Side-chain choices in a minibinder for a phasin domain

How does a small protein cover a mostly helical surface where nonpolar side chains lie among serines, asparagines and glutamines? Shielding nonpolar groups from water is favorable, but a polar group buried with them usually needs a hydrogen-bond partner. The target posing this problem is a phasin domain-containing protein from unclassified bacteria. All structures and outcomes here are computed, and none has been confirmed by experiment.

Target sequence: MSQPPEFEIPENVRDFAEKSVDQAKDAYSQLMDATKKAQDVVAKSSEVMTSGAKELNEKALGFAMDNMDASFKLAGQLVSAKDLQEALEIQSKFARKQMESYTEQTKEISNLMASAAKKAQPK

Starting minibinder: SKEKKFKKIENIADRLLSIILKIIELIKKGKATKKSIKKAQKEWKEIEEEVENDKEGNPEKKYVLWILTPIFQNPVQLGSVLA

Co-folded model of the target and the binder:
């Protein structure tokens, strides 16, 4: 009977990984604040942009923010994983879900780009 | 050997984090370009290959890489949208 080896994650490695995630999260929080303020300025200037371009920009930024949230939730799960076997399973499930989400996001962005191009061209 | 092994793990983690922080900074300053994003991706890939080719084969390095890779991909995506 073959069982995959369980490799326990040393506490010092887990602690270092957690500190690295915390540093990235802090930097990213500052970026999110800056992005939200920039988005507010664009929203106030929306009368200058075409409706298609505005919708595309808002959707693309929304997807990026959603993906960021998902990735930091994943990082928390991986830091808390019991061993490398569990970490691998968590990462593999996330990778599959994220590929599906990315495919759907790309399809929606492509549809919005095509729609925006038609609106910008006189018939 | 354990101390040397851990120092190599620290080195990998520090280098990965540095790439993440650098690209976040460029985006914040409005200086992220397609070239700077591609450079960051190339640097990341080089570290990935280093981990895969390490003769000491260390699952802890892969653990660190698995944690930080999705975090790296987010500023790449955001930078591409804003660039």
């Amino acid at each position: 009977m073959s069982q995959p080896p369980e490799f326990e994650i040393p506490e010092n490695v887990r602690d270092f990984a957690e500190k690295s995630v915390d540093q990235a999260k802090d930097a990213y929080s500052q970026l999110m604040d800056a992005t939200k303020k920039a988005q507010d300025v664009v929203a106030k200037s929306s009368e200058v942009m075409t409706s298609g371009a505005k919708e595309l920009n808002e959707k693309a930024l929304g997807f990026a923010m959603d993906n960021m949230d998902a990735s930091f939730k994943l990082a928390g799960q991986l830091v808390s994983a019991k061993d490398l076997q569990e970490a691998l399973e968590i990462q593999s499930k996330f990778a599959r879900k994220q590929m599906e989400s990315y495919t759907e996001q790309t399809k929606e962005i492509s549809n919005l780009m095509a729609s925006a191009a038609k609106k910008a061209q006189p018939k | 050997s354990k101390e040397k092994k851990f120092k190599k793990i620290e080195n990998i983690a520090d280098r990965l984090l540095s790439i993440i922080l650098k690209i976040i900074e460029l985006i914040k300053k409005g200086k992220a370009t397609k070239k700077s994003i591609k450079k960051a991706q190339k640097e990341w890939k080089e570290i990935e290959e280093e981990v895969e080719n390490d003769k000491e084969g260390n699952p802890e390095k892969k653990y660190v890489l698995w944690i930080l890779t999705p975090i790296f991909q987010n500023p790449v995506q955001l930078g591409s949208v804003l660039a």

The 83-residue binder meets the target through its first and third helices. Each trial changes binder residues in the template, meaning the best design so far, and is compared with it.

Q: In the third helix, Pro70 lies against target Leu74 and Phe94, and its backbone hydrogen-bonds to target Ser71. What does Pro70 to Asn do?

A: Predicted affinity falls sharply, and the model cannot place the binder reliably. A polar amide is probably a poor substitute for a compact ring beside these nonpolar residues.

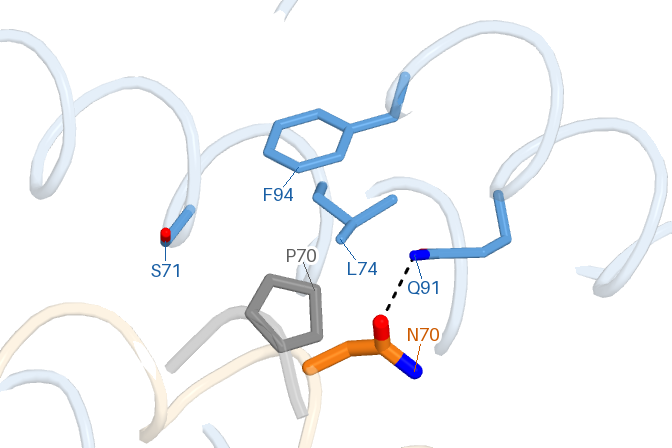
Pro70 to Asn, with the old side chain gray, the new one orange, and target Ser71, Leu74 and Phe94 blue. In every panel, a dashed line is a polar contact in that particular model; a bond that most other predictions lack is treated as absent in the text.

Q: Glu10 touches target Phe16, Pro59 target Phe7 and Leu84, Glu60 target Pro10 and Val13, and Leu78 target Leu31. What follows from Glu10 to Asp, Pro59 to Thr, Glu60 to Ser and Leu78 to Pro?

A: The calculation strongly disfavors the set and gives no dependable arrangement. A new proline may disrupt the third helix, though no change is isolated.

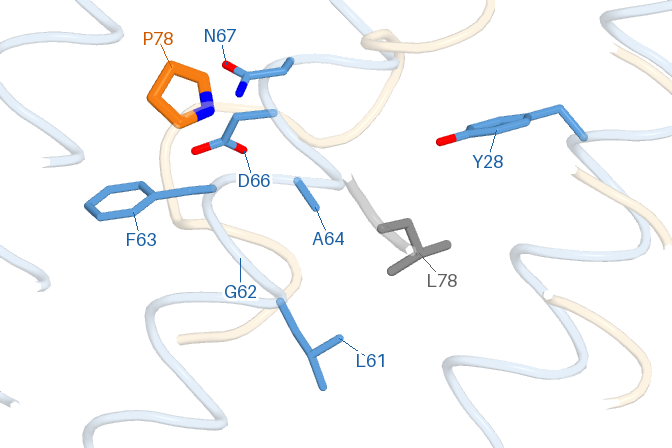
Leu78 to Pro, laid onto the template's pose near target Tyr28, Leu61 and Ala64.

Q: Trp66 rests on target Ala87, Leu88 and Gln91. How does Trp66 to Gln fare?

A: Predicted affinity is about the same, so the template stays. Gln66 meets target Leu78, Ala87 and Gln91 and hydrogen-bonds to the Ala87 backbone, perhaps offsetting packing lost here and at binder Tyr63 and Pro70.

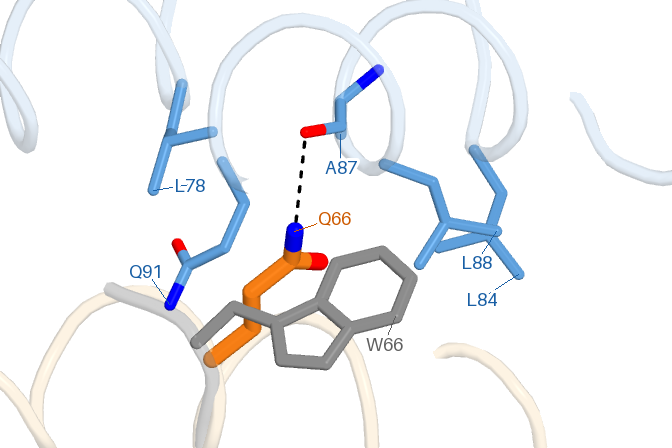
Trp66 to Gln beside target Leu78, Ala87 and Gln91.

Q: Tyr63 sits among target Ile9, Val13, Leu78, Leu84 and Ala87, hydrogen-bonding to the backbone of that Leu78. What about Tyr63 to Trp?

A: This variant is predicted to bind much more weakly. Trp63 retains only target Ile9 and Leu84, and the hydrogen bond disappears. The larger ring, which lacks a hydroxyl, probably fits the pocket poorly.

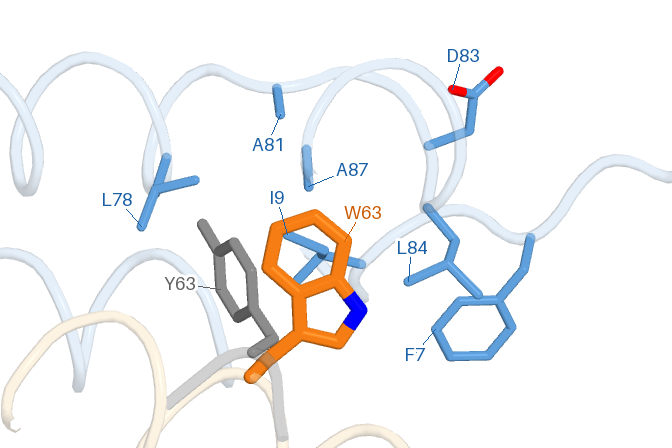
Tyr63 to Trp among target Ile9, Leu78 and Leu84.

Q: In the first helix, Ile24 contacts target Ala27 and Leu31. What comes of Ile24 to Tyr?

A: By the model, binding is far less likely, and no trustworthy complex emerges. The space between the helices may be too tight for an aromatic ring.

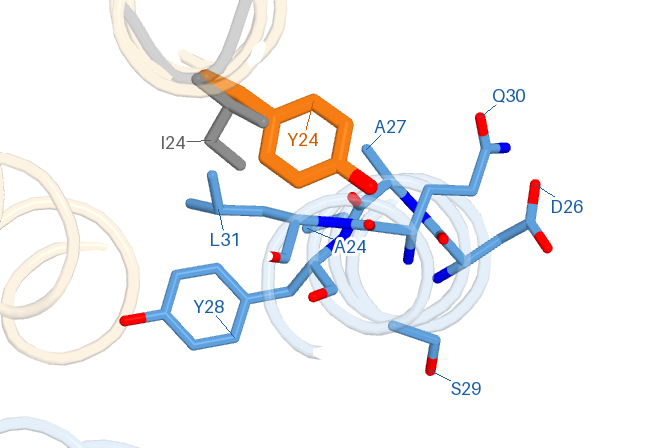
Ile24 to Tyr, overlaid on the template's pose near target Ala27, Tyr28 and Leu31.

Q: Phe6 touches target Asn12 and Val13, while Leu21 grazes target Gln23, Ala24 and Ala27. Gln77 meets target Ala64 and hydrogen-bonds to target Asn67, and Val81 meets target Ala60. What do Phe6 to Met, Leu21 to Glu, Gln77 to Glu and Val81 to Ala do?

A: Predicted affinity drops steeply, leaving the new contacts uncertain. Partly burying new carboxylates could be costly, but the blame cannot be divided.

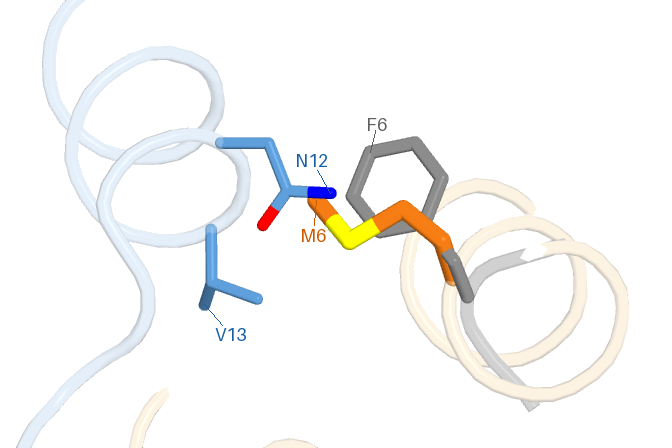
Phe6 to Met, laid onto the template's pose beside target Asn12 and Val13.

Q: Phe6 meets target Asn12 and Val13, and Leu17 target Ser20, Gln23 and Ala24. Asn74 touches target Asn67 and Met68 and hydrogen-bonds to target Ser71, while Leu82 has no consistent partner. How do Phe6 to His, Leu17 to Trp, Asn74 to Ala and Leu82 to Gln fare?

A: They are heavily disfavored by the calculation, with no settled placement. Crowding at position 17 and removal of the Asn74 amide are plausible contributors.

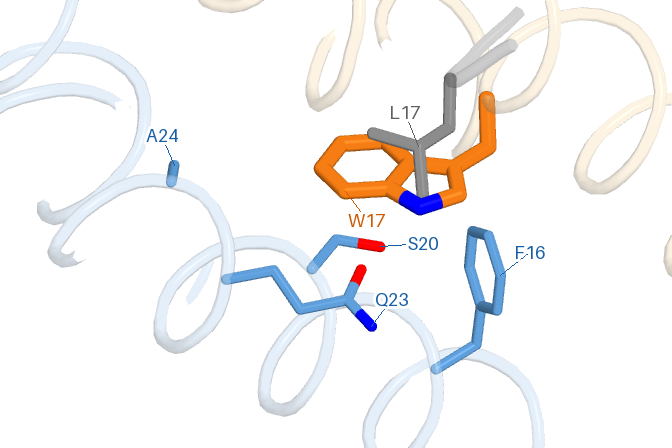
Leu17 to Trp near target Phe16, Ser20, Gln23 and Ala24.

Q: Pro70 adjoins target Ser71, Leu74 and Phe94. What happens with Pro70 to Arg?

A: Much weaker binding is predicted, and the binder's position is unresolved. Like asparagine, arginine gives up the rigid nonpolar ring, which suggests that proline's shape or backbone restraint matters here.

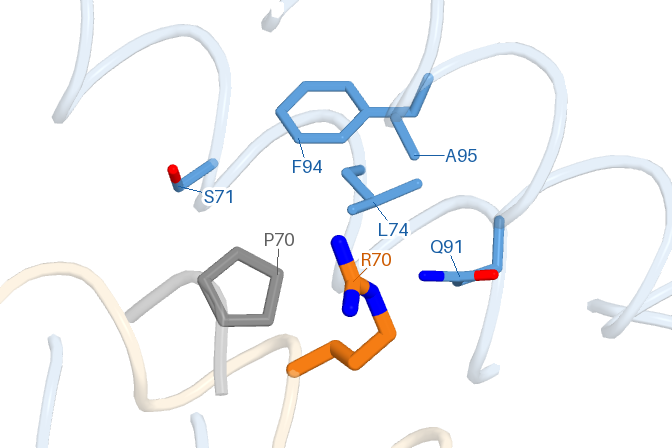
Pro70 to Arg, overlaid on the template's pose near target Ser71, Leu74 and Phe94.

Q: Pro75, in the third helix, makes no lasting contact with the target. What does Pro75 to Ala do?

A: The variant is predicted to bind more tightly and becomes the template. Ala75 only brushes target Met68, but binder Leu78 shifts from target Leu31 to Tyr28, Val81 gains target Leu61, and Ile71 gains target Ser71. The hydrogen bonds from Pro70 and Asn74 to that serine are lost. Alanine suits a helix better than proline and may let this stretch settle against the target.

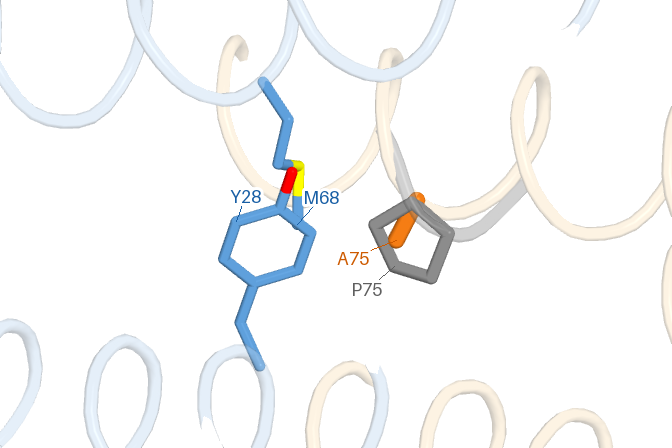
Pro75 to Ala near target Tyr28 and Met68.

Q: Ala13 grazes target Ser20, which Leu68 also contacts. Glu60 meets target Pro10 and Val13, and Pro70 target Leu74. What follows from Ala13 to Gln, Glu60 to Ser, Leu68 to Asn and Pro70 to Leu?

A: The model finds binding far less likely and offers no reliable complex. This agrees with the earlier Pro70 replacements, although the accompanying changes could also contribute.

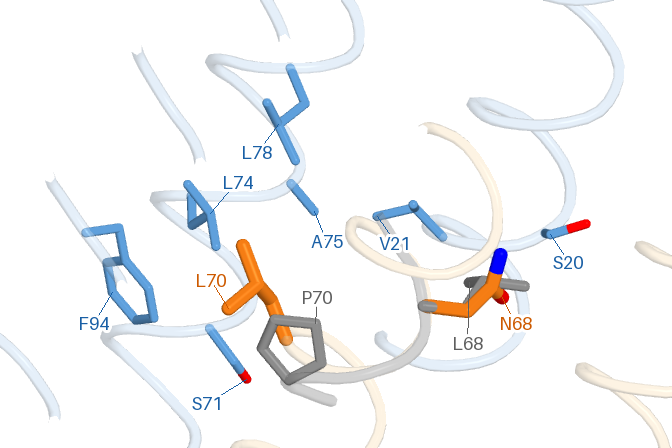
Pro70 to Leu and Leu68 to Asn, laid onto the template's pose near target Ser20 and Leu74.

Q: Glu10 touches target Phe16, and Leu21 skims target Gln23, Ala24 and Ala27. Lys28 hydrogen-bonds to target Gln30 and meets target Leu31, while Ile71 contacts target Ser71 and Phe72. What about Glu10 to Lys, Leu21 to Gln, Lys28 to Arg and Ile71 to Leu?

A: Predicted affinity falls a long way. The new residues keep most partners, but Arg28 lacks the hydrogen bond, and binder Tyr63 trades packing with target Leu78, Leu84 and Ala87 for target Phe7 and Arg14. These contacts do not single out a cause.

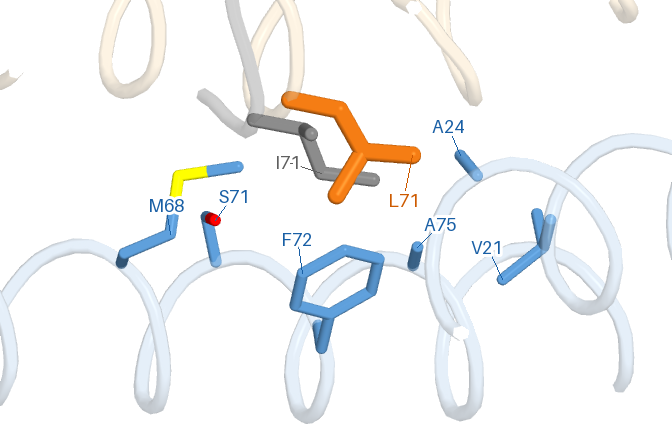
Ile71 to Leu beside target Ser71, Phe72 and Ala75.

Q: Asp14, in the first helix, has no regular target partner. How does Asp14 to Ser fare?

A: Predicted binding is essentially unchanged, and Asp14 stays. Ser14 just reaches target Phe16, probably too lightly to matter.

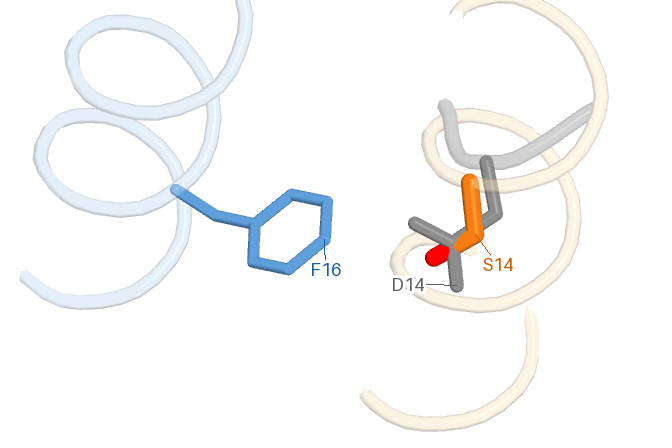
Asp14 to Ser near target Phe16.

Q: Phe6 meets target Asn12 and Val13, Ala13 grazes target Ser20, and Pro59 touches target Leu84. Tyr63 fills its pocket, bonded to the target Leu78 backbone. What do Phe6 to Tyr, Ala13 to Val, Pro59 to Ala and Tyr63 to Ile do?

A: The design is predicted to bind more weakly. Tyr6 keeps target Asn12, Val13 of the binder reaches target Phe16, and Ala59 loses touch. Ile63 meets target Phe7 and Ile9 without the hydrogen bond, a plausible part of the cost.

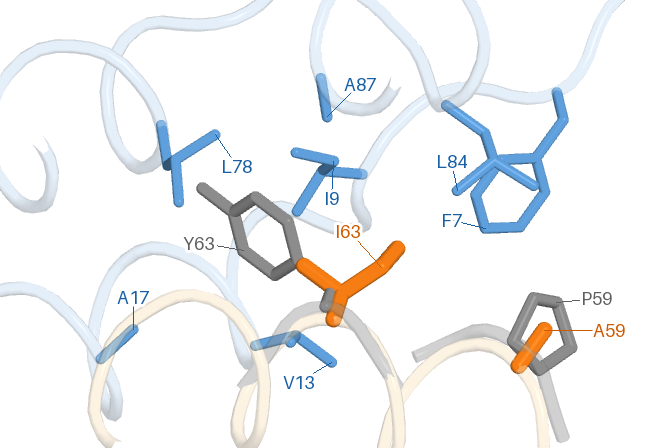
Tyr63 to Ile and Pro59 to Ala near target Phe7, Ile9, Leu78 and Leu84.

Q: Lys28 engages target Gln30 and Leu31, Glu60 target Pro10 and Val13, Leu78 target Tyr28 and Ala64, and Leu82 target Leu61. What comes of Lys28 to Thr, Glu60 to Trp, Leu78 to Ile and Leu82 to Met?

A: The calculation has no clear preference, so the template stands. Trp60 spreads over target Phe7 through Pro10, Val13 and Leu84, while Thr28 loses the hydrogen bond to target Gln30. Ile78 and Met82 maintain nonpolar contact. Gains and losses may cancel.

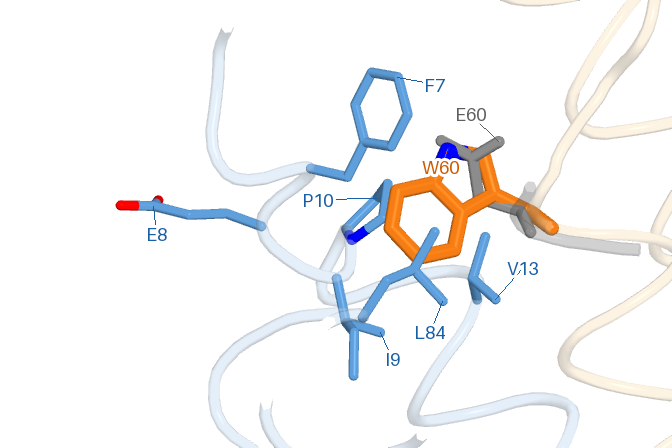
Glu60 to Trp beside target Phe7, Ile9, Pro10 and Val13.

Q: Leu21 skims target Gln23, Ala24 and Ala27, and Tyr63 occupies the pocket around target Ile9 and Leu78. Binder Leu78 meets target Tyr28 and Ala64, and Val81 target Ala60 and Leu61. What about Leu21 to Val, Tyr63 to Glu, Leu78 to Asn and Val81 to Asp?

A: Binding becomes much less likely by the model, with no credible placement. Charged and polar groups probably give up water at these nonpolar patches for little return.

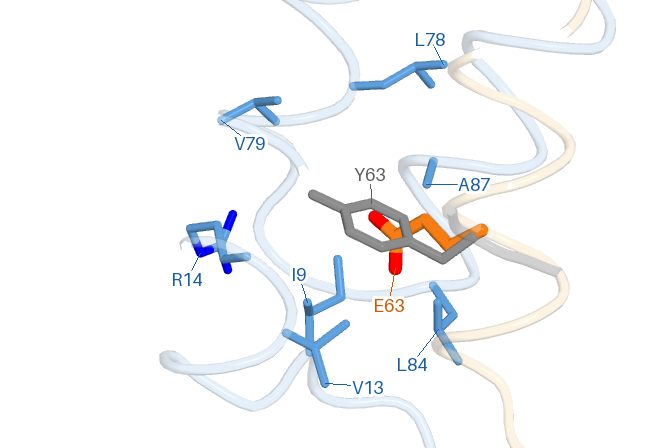
Tyr63 to Glu, overlaid on the template's pose among target Ile9, Val13 and Leu78.

Q: Phe6 leans on target Asn12 and Val13. What does Phe6 to Ile do alone?

A: Predicted affinity holds roughly level, and the change is not kept. Ile6 contacts target Asn12 and Phe16, suggesting that a nonpolar group can serve here without being aromatic.

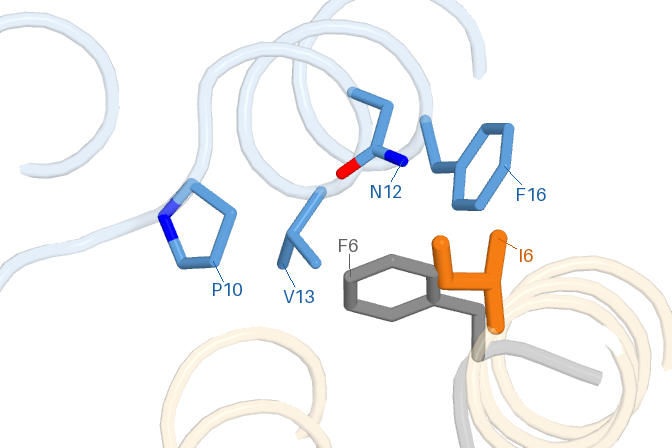
Phe6 to Ile near target Asn12, Val13 and Phe16.

Q: Phe6 touches target Asn12 and Val13, and Trp66 target Ala87, Leu88 and Gln91. Leu78 meets target Tyr28 and Ala64, and Val81 target Ala60 and Leu61. How do Phe6 to Trp, Trp66 to Leu, Leu78 to Glu and Val81 to Tyr fare?

A: The combination is strongly disfavored by the calculation. Trp6 and Leu66 retain the old partners, with Leu66 adding target Leu78, but Glu78 keeps only target Ala64 and Tyr81 disengages. Lost nonpolar packing at the end of the third helix is a likely contributor.

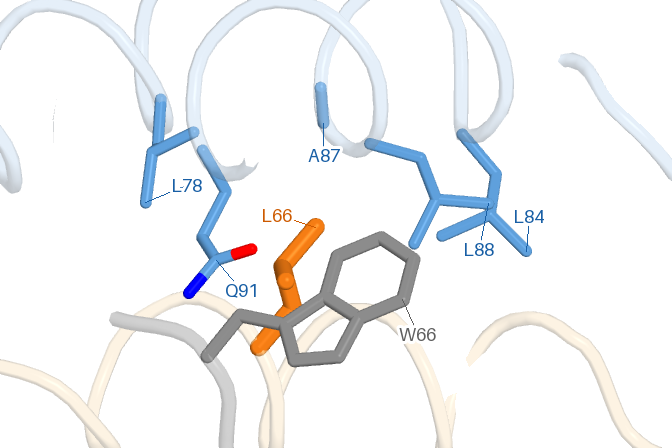
Trp66 to Leu beside target Leu78, Ala87, Leu88 and Gln91.

Q: Glu10 contacts target Phe16, and Ile24 target Ala27, Tyr28 and Leu31. Ile27 meets target Leu31, and Trp66 target Ala87, Leu88 and Gln91. What follows from Glu10 to Met, Ile24 to Leu, Ile27 to Met and Trp66 to Leu?

A: Predicted affinity rises, and this becomes the template. Met10 lies on target Phe16, Leu24 on target Ala27 and Tyr28, and Met27 on target Leu31. Leu66 adds target Leu78 to the old partners, while binder Tyr63 loses packing with target Leu78, Leu84 and Ala87. Methionine may suit the phenyl ring better than glutamate does, but no single change can be credited. Trp66 to Leu also appears in the preceding trial, showing how little a group's result says about one member.

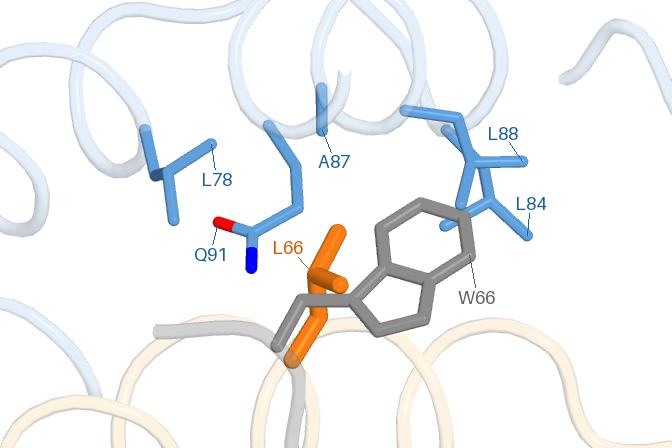
Trp66 to Leu among target Leu78, Leu84, Ala87, Leu88 and Gln91.

Q: Binder Ile9, in the first helix, rests against target Val13. What happens with Ile9 to Thr?

A: The model rates binding about equally likely, and Ile9 stays. Thr9 merely grazes target Val13, so close packing here seems to contribute little.

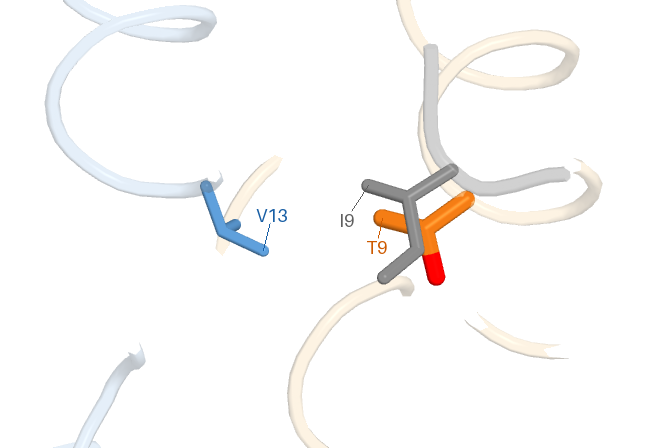
Ile9 to Thr beside target Val13.

The best design overall carries Pro75 to Ala together with Glu10 to Met, Ile24 to Leu, Ile27 to Met and Trp66 to Leu. It is predicted to bind far more tightly than the start, with a confidently modelled interface.

Final sequence: SKEKKFKKIMNIADRLLSIILKILELMKKGKATKKSIKKAQKEWKEIEEEVENDKEGNPEKKYVLLILTPIFQNAVQLGSVLA

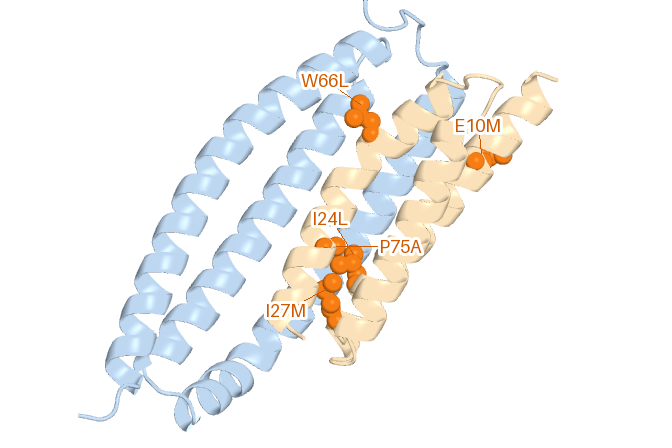
The whole final complex, with the target pale blue, the binder pale orange and side chains that differ from the start as orange spheres.

For this target, the predictions favor a largely nonpolar binder face with well-placed hydrogen bonds. On the first helix, Met10 covers target Phe16, Leu17 lies by target Ser20 and Ala24, and Leu24 and Met27 cover target Ala27, Tyr28 and Leu31, beside the bond from Lys28 to target Gln30. On the third helix, they favor tyrosine at 63, which combines packing with hydrogen bonding to the target backbone, proline at 70 against target Leu74, and alanine over proline at 75. Aliphatic residues at 67, 71, 78 and 81 extend the face, and the amides at 74 and 77 hydrogen-bond to target Asn67.

Binder positions 6, 9, 14 and 66 each tolerate a substitution. The predictions argue against replacing Tyr63 or Pro70, or putting tyrosine at 24. Less certainly, since the evidence comes from grouped changes, they also discourage bulk at 17 and charged or polar side chains at 78 and 81.